# Side chains at the interface of a minibinder and HemX

The target was HemX from Paenibacillus, possibly a single domain of it: MNTPLDPAVSQQPLVRTSKPSTVTEKQVKSKGKVRGRTYLFLFMAWSLLITGGLYGAKLYTDYMRQQITAQIAQQTEQQLLVVQQDYQKQLGQLKESVSGDLNKMQTKIDSLNELLAFTKDSANSKTDNSNQLYTQLAEVKKKLDELKKNLDTLQ

The starting design was a 64-residue minibinder: LRQLVRALEENHGEQQAMIEKRAREVREEGPNAPPVEVPMVEELRELNMIQFRVIMKLKKALAQ

Modelled complex:
């Protein structure tokens, strides 16, 4: 015959639990009531300190994340300043180098114009080719003047 | 500025072709060429080289 109802259901846990468990728990509660009140205050103080510590740690962590973000922005601004200084240096070097070459080109164009005028005046041979070269030199001079203007605006 | 560099580069190509043509004409004339033509061809070549140098410097700067 099965015994599932006899040991599990109604006869043992309710009667015995109410009698000995209640007395034992009351005795512990009664003796510890004064001690329990002090212990309750200590537990409350300890819980408050733990809760405050965790909340303070969370706020501190959030504050440090905001400060790290600001520090990254400051570092980015410093890098932009370095890039801007390097750009100004490179621009100055380019301007000086190109301006020197443009001055050399202008001197050579002036010399070539003089040579072409002398050749046209004295030899008179291959006049069509000399006129084509004269036209090309005029175009180079015009573009050189445009480049000088554009270079000056790069400051 | 890119447009000006392209214009200078095109002018460089045309000028180089004209200089080479003139150099051949001077060589074909030989001793009968006017004495000023040889220095003129040399000056044109030098100008073309300086123009090329300026073009390359500007291209390098534009690439950065």
């Amino acid at each position: 015959m099965n015994t599932p109802l006899d040991p599990a259901v109604s006869q043992q846990p309710l009667v015995r639990t109410s009698k000995p468990s209640t007395v034992t728990e009351k005795q512990v509660k009664s003796k510890g009531k004064v001690r329990g009140r002090t212990y309750l205050f200590l537990f409350m103080a300890w819980s408050l300190l733990i809760t405050g510590g965790l909340y303070g740690a969370k706020l501190y962590t959030d504050y440090m994340r905001q400060q790290i973000t600001a520090q990254i922005a400051q570092q980015t601004e410093q890098q932009l300043l370095v890039v801007q200084q390097d750009y100004q240096k490179q621009l100055g070097q380019l301007k000086e180098s190109v301006s020197g070459d443009l001055n050399k080109m202008q001197t050579k164009i002036d010399s070539l114009n003089e040579l072409l005028a002398f050749t046209k005046d004295s030899a008179n041979s291959k006049t069509d080719n000399s006129n084509q070269l004269y036209t090309q030199l005029a175009e180079v001079k015009k573009k050189l003047d445009e480049l000088k203007k554009n270079l000056d605006t790069l400051q | 500025l890119r447009q000006l560099v392209r214009a200078l580069e095109e002018n460089h190509g045309e000028q180089q072709a004209m200089i080479e043509k003139r150099a051949r004409e001077v060589r074909e004339e030989g001793p009968n060429a006017p004495p000023v033509e040889v220095p003129m061809v040399e000056e044109l070549r030098e100008l073309n080289m300086i123009q090329f140098r300026v073009i390359m410097k500007l291209k390098k700067a534009l690439a950065q």

The site lay mainly along two helical stretches of HemX, Gln90 to Thr119 and Asn129 to Asn150, where hydrophobic and polar side chains alternate. All structures and effects on binding described here were computed predictions, and none was measured.

## Along both binder helices

The start could not be placed reliably on HemX, so its contacts were unknown. The first design, I50K/K57I, exchanged a hydrophobic and a charged side chain on binder helix 2. It scored below the start, with no dependable pose to explain why.

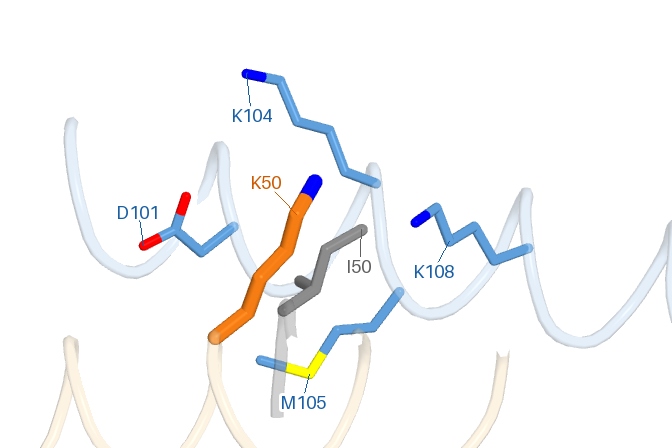
I50K near target Asp101, Lys104, Met105 and Lys108, with the old side chain gray, the new one orange and target residues blue. Dashes in these pictures mark polar contacts in a single prediction; the description keeps to bonds found in a majority of the models.

A7Q/N11V made binder Ala7 larger and polar and Asn11 hydrophobic, both on helix 1. The design scored about level with the start, and its placement remained uncertain.

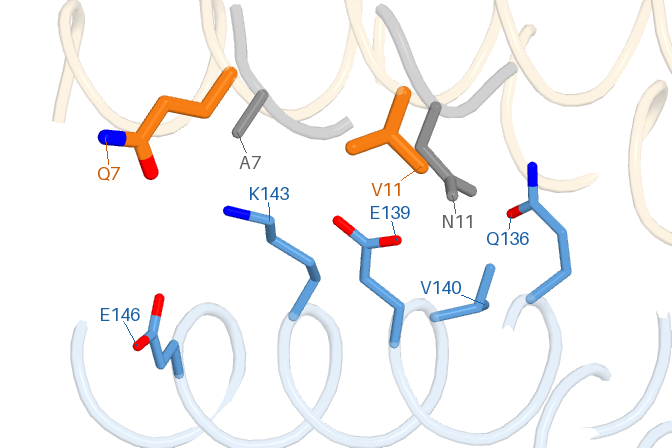
A7Q/N11V beside target Gln136, Glu139, Val140 and Lys143.

M18N/K57W put a short amide on binder helix 1 and a bulky aromatic ring on helix 2. The pair was computed to be unfavorable. Without trustworthy contacts, I could not attribute the loss to either substitution.

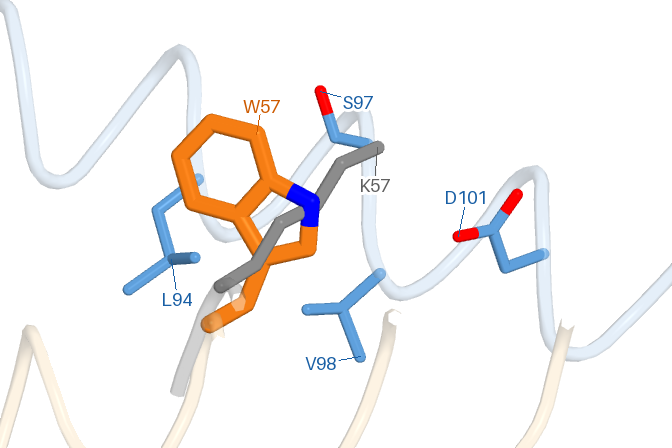
K57W beside target Leu94, Ser97, Val98 and Asp101.

Q51F replaced a polar glutamine on binder helix 2 with a phenyl ring. The prediction was essentially unchanged, and the pose was still unresolved.

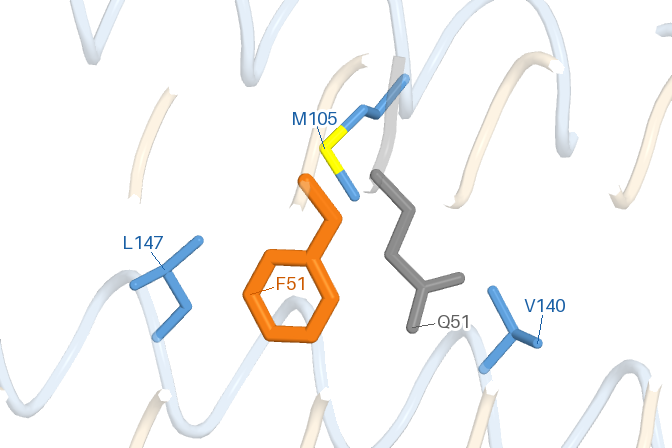
Q51F near target Met105, Val140 and Leu147.

K57I alone removed the charge of binder Lys57. It scored about the same as the start, again without a settled pose. This suggested that the first design's loss had involved I50K.

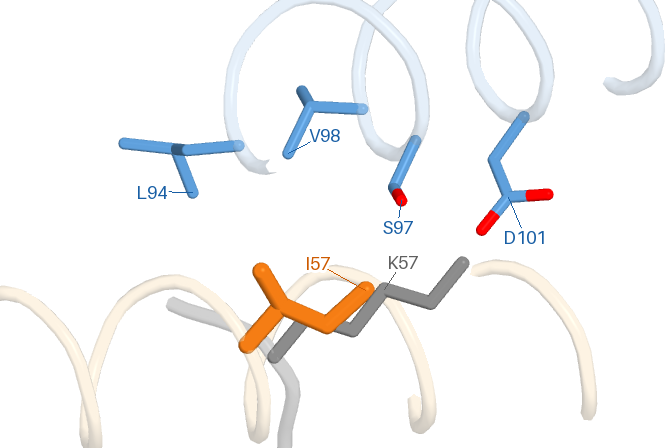
K57I near target Leu94, Ser97, Val98 and Asp101.

Q15N/E46D shortened one side chain on each binder helix by a methylene, preserving the amide and the acid. The design scored above the start and became the running best. It now had a well-defined pose: binder Asn15 lay against target Gln136 and hydrogen-bonded to it, while binder Asp46 formed a salt bridge with target Lys108. The shorter side chains may have positioned these groups better, though their contributions were not separated.

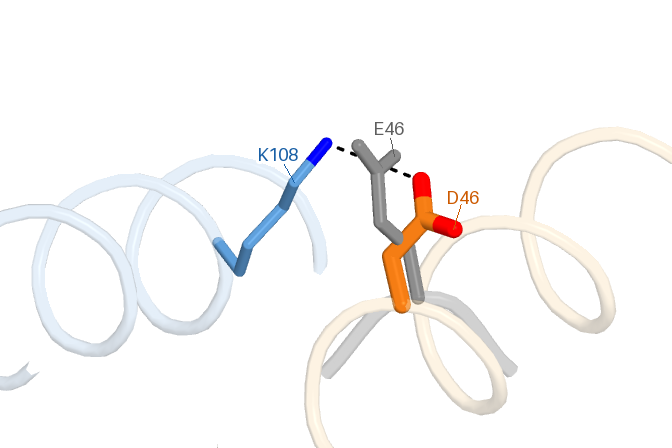
E46D beside target Lys108.

## Around target Met105

A7E/L47W changed binder Ala7, which grazed target Lys143, and Leu47, which sat against target Met105, Lys108 and Ile109. The design scored far below the running best and lost its reliable placement. Tryptophan was plausibly too large for the leucine's space, although the added acid could also have mattered.

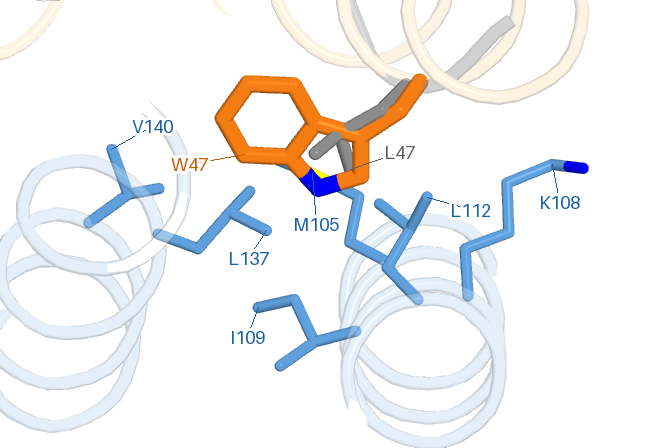
L47W among target Met105, Lys108, Ile109 and Leu112.

I50R/V54W altered successive turns of binder helix 2, where Ile50 touched target Asp101, Lys104 and Met105, and binder Val54 touched Asp101. The modelled interface deteriorated sharply, leaving no dependable pose. Arginine might have been repelled by target Lys104, or tryptophan might have crowded the helices apart.

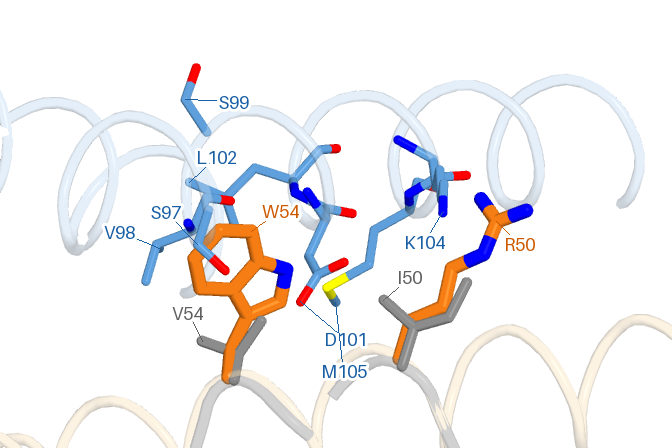
I50R/V54W laid onto the earlier design's pose, near target Val98, Asp101, Lys104 and Met105.

Q51M replaced binder Gln51, which rested on target Met105. The modelled interface improved, and the substitution was carried forward. Met51 kept that contact and also reached target Val140, so a flexible, nonpolar chain probably suited the space between the two target helices. Elsewhere, binder Glu14 gained a hydrogen bond to target Gln136, and binder Asn11 lost its packing against target Lys143.

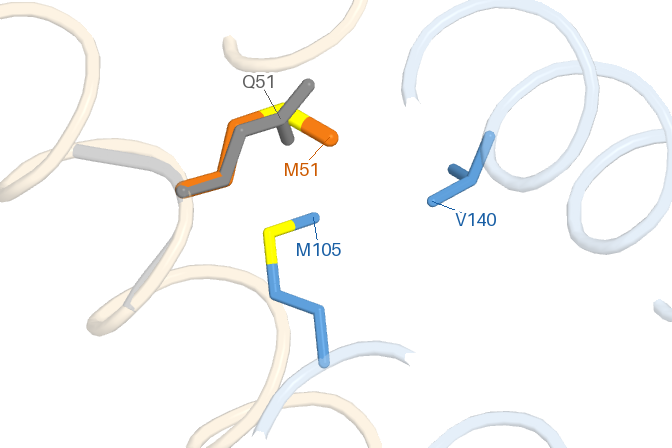
Q51M with target Met105 and Val140.

## The face opposite binder helix 1

N11Y/N15V replaced two binder asparagines. Asn11 only brushed target Gln136, Glu139 and Val140, whereas Asn15 hydrogen-bonded to Gln136. The pair was computed to be strongly unfavorable, and the pose became uncertain. Valine's side chain cannot hydrogen-bond and tyrosine needs much more room, so either could have been responsible.

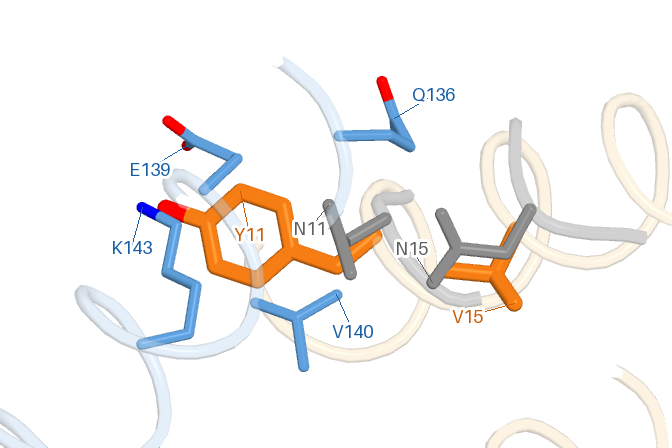
N11Y/N15V laid onto the earlier design's pose, near target Gln136, Glu139, Val140 and Lys143.

N11Q lengthened the same lightly engaged binder Asn11 while keeping its amide. It scored above the running best and took its place. Gln11 packed against target Val140 and Lys143 and hydrogen-bonded to the lysine, suggesting that asparagine had lacked the reach. Binder Met40 also met target Leu116, while binder Glu14 and Asn15 lost their hydrogen bonds to target Gln136, and binder Leu4 its contact with target Asn150.

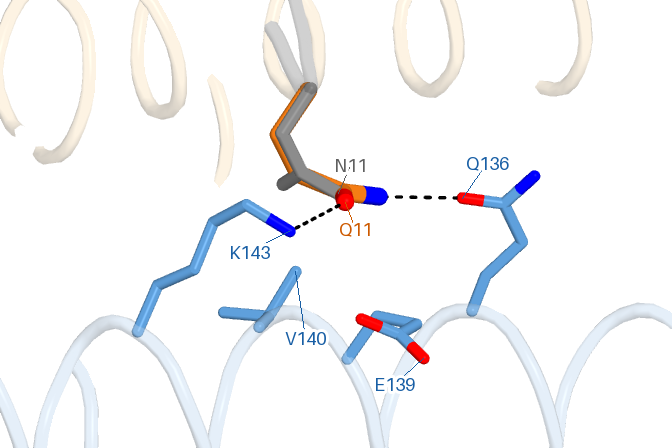
N11Q beside target Gln136, Glu139, Val140 and Lys143.

L4N/R22M changed binder Leu4, which lay against target Glu146 and Leu147, and binder Arg22, which touched target Asn129 and Leu133 and hydrogen-bonded to the Asn129 backbone. The pair was computed to be favorable, and both substitutions were kept. Asn4 retained the Leu147 contact and hydrogen-bonded to target Asn150, while Met22 rested on Leu133. Binder Met18 gained contact with target Asn129, and binder Leu8 lost target Lys143. Pairing amide with amide, or methionine with leucine, could each account for the gain.

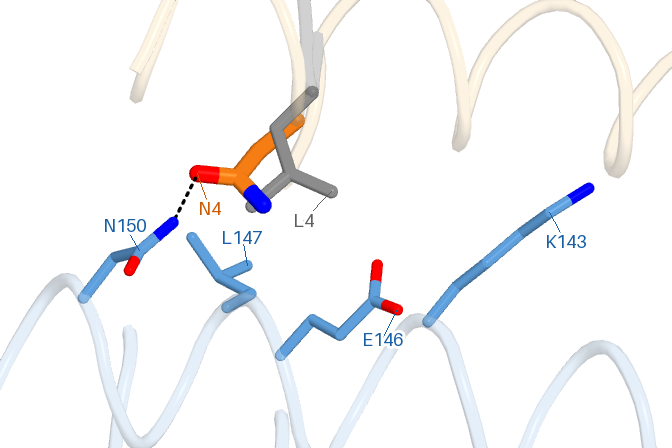
L4N near target Lys143, Glu146, Leu147 and Asn150.

## Target Leu112 and the wider hydrophobic surface

E43A/L44V trimmed two neighbors on binder helix 2. Glu43 formed a salt bridge with target Lys108 and touched Leu112, and Leu44 contacted target Leu112 and Leu133. The modelled interface deteriorated. Both smaller residues kept their leucine partners, but the salt bridge disappeared, as did the contacts of binder Met22 with target Leu133 and binder Leu47 with target Val140. Lost charge pairing, looser packing or valine's poorer fit in a helix could all have contributed.

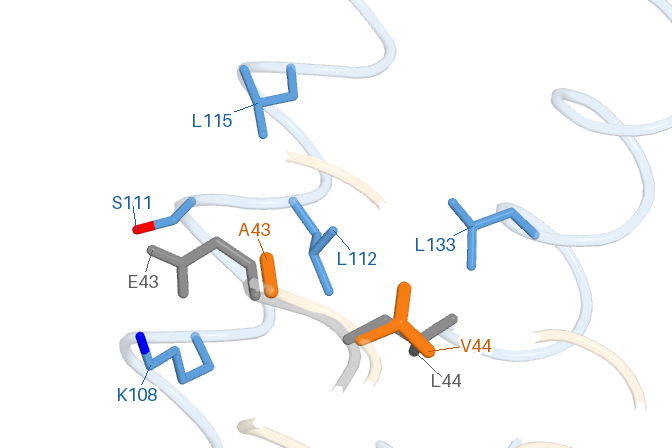
E43A/L44V near target Lys108, Leu112, Leu115 and Leu133.

L44F/M51L enlarged binder Leu44, against those same two leucines, and shortened Met51, which spanned target Met105 and Val140. The design scored about level with the running best and was not retained. Phe44 added target Leu137, but Leu51 no longer reached Val140. Binder Leu47, Ile50 and Val54 also lost target Val140, Lys104 and Leu102, respectively. Gains and losses may have cancelled.

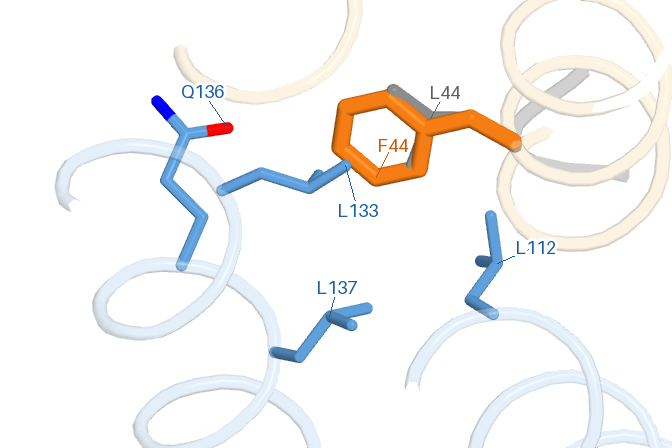
L44F among target Leu112, Leu133, Gln136 and Leu137.

N4T/M51F replaced binder Asn4, partner to target Leu147 and Asn150, along with the bridging Met51. It scored below the running best. Thr4 preserved both interactions, whereas Phe51 kept target Met105 but exchanged Val140 for Leu144. Binder Leu47 and Val54 again lost target Val140 and Leu102. I suspected that the rigid ring disturbed local packing, although it was not isolated here and had made little difference in the unplaced start.

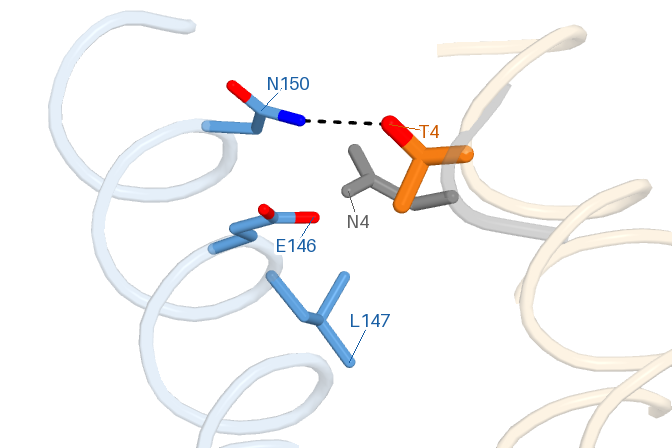
N4T beside target Glu146, Leu147 and Asn150.

V36F/E43V changed two residues of binder helix 2: Val36, which touched target Leu115 and Phe118, and the salt-bridging Glu43. The pair was computed to be roughly neutral, and the running best stood. Phe36 added target Thr119, and Val43 packed against target Lys108 and Leu112, so the salt bridge was perhaps dispensable or offset by packing. Binder Leu47 lost target Val140 here too, making that contact alone a weak explanation for the earlier declines.

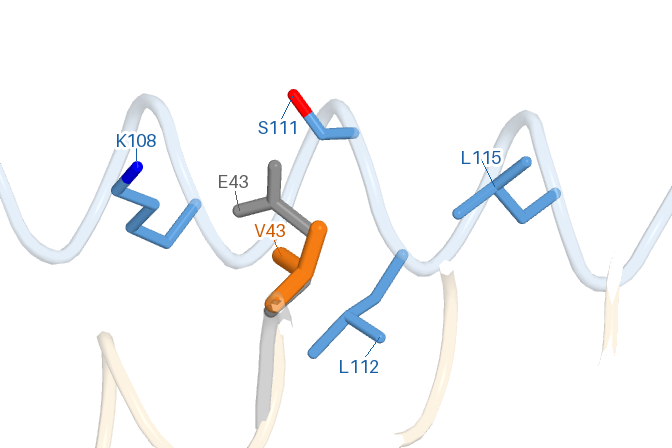
E43V near target Lys108, Ser111, Leu112 and Leu115.

## The whole interface

The best design overall carried L4N/N11Q/Q15N/R22M/E46D/Q51M, had a confidently predicted interface and scored far above the start: LRQNVRALEEQHGENQAMIEKMAREVREEGPNAPPVEVPMVEELRDLNMIMFRVIMKLKKALAQ

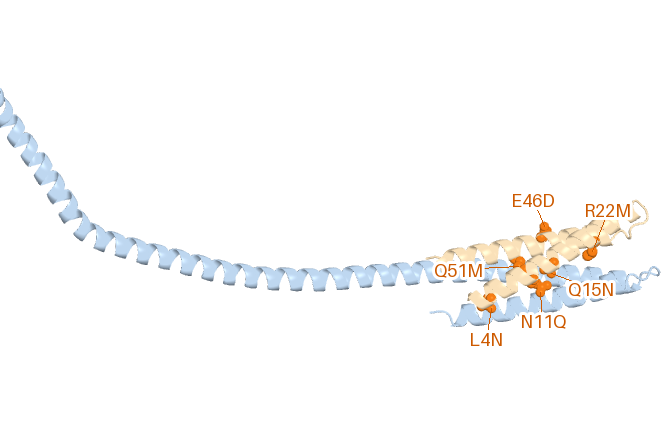
The final complex, with the target pale blue, the binder pale orange and side chains that differ from the start as orange spheres.

The predictions favored a core of medium-sized, nonpolar side chains on binder helix 2. Leu44, Leu47, Ile50, Met51 and Val54 together covered target Leu102, Met105, Ile109, Leu112, Leu133 and Val140, with binder Met22 joining from helix 1. Around this core, they favored polar groups of suitable length: binder Asn4 toward target Asn150, Gln11 toward target Lys143, and Asp46 toward target Lys108. Binder Arg53 and Lys57 also paired with target Asp101 in the final model. The clearest support was for methionine at binder position 51 and glutamine at 11, each introduced alone, whereas the other retained substitutions came in pairs.

The predictions argued most strongly against designs with large aromatic residues at binder positions 11, 47 or 54, and also against those with a positive charge at 50 or with 43 and 44 trimmed together. Each of those cautions rested on paired substitutions. Phenylalanine appeared tolerated at binder positions 36 and 44, but the designs carrying it showed no predicted gain in binding.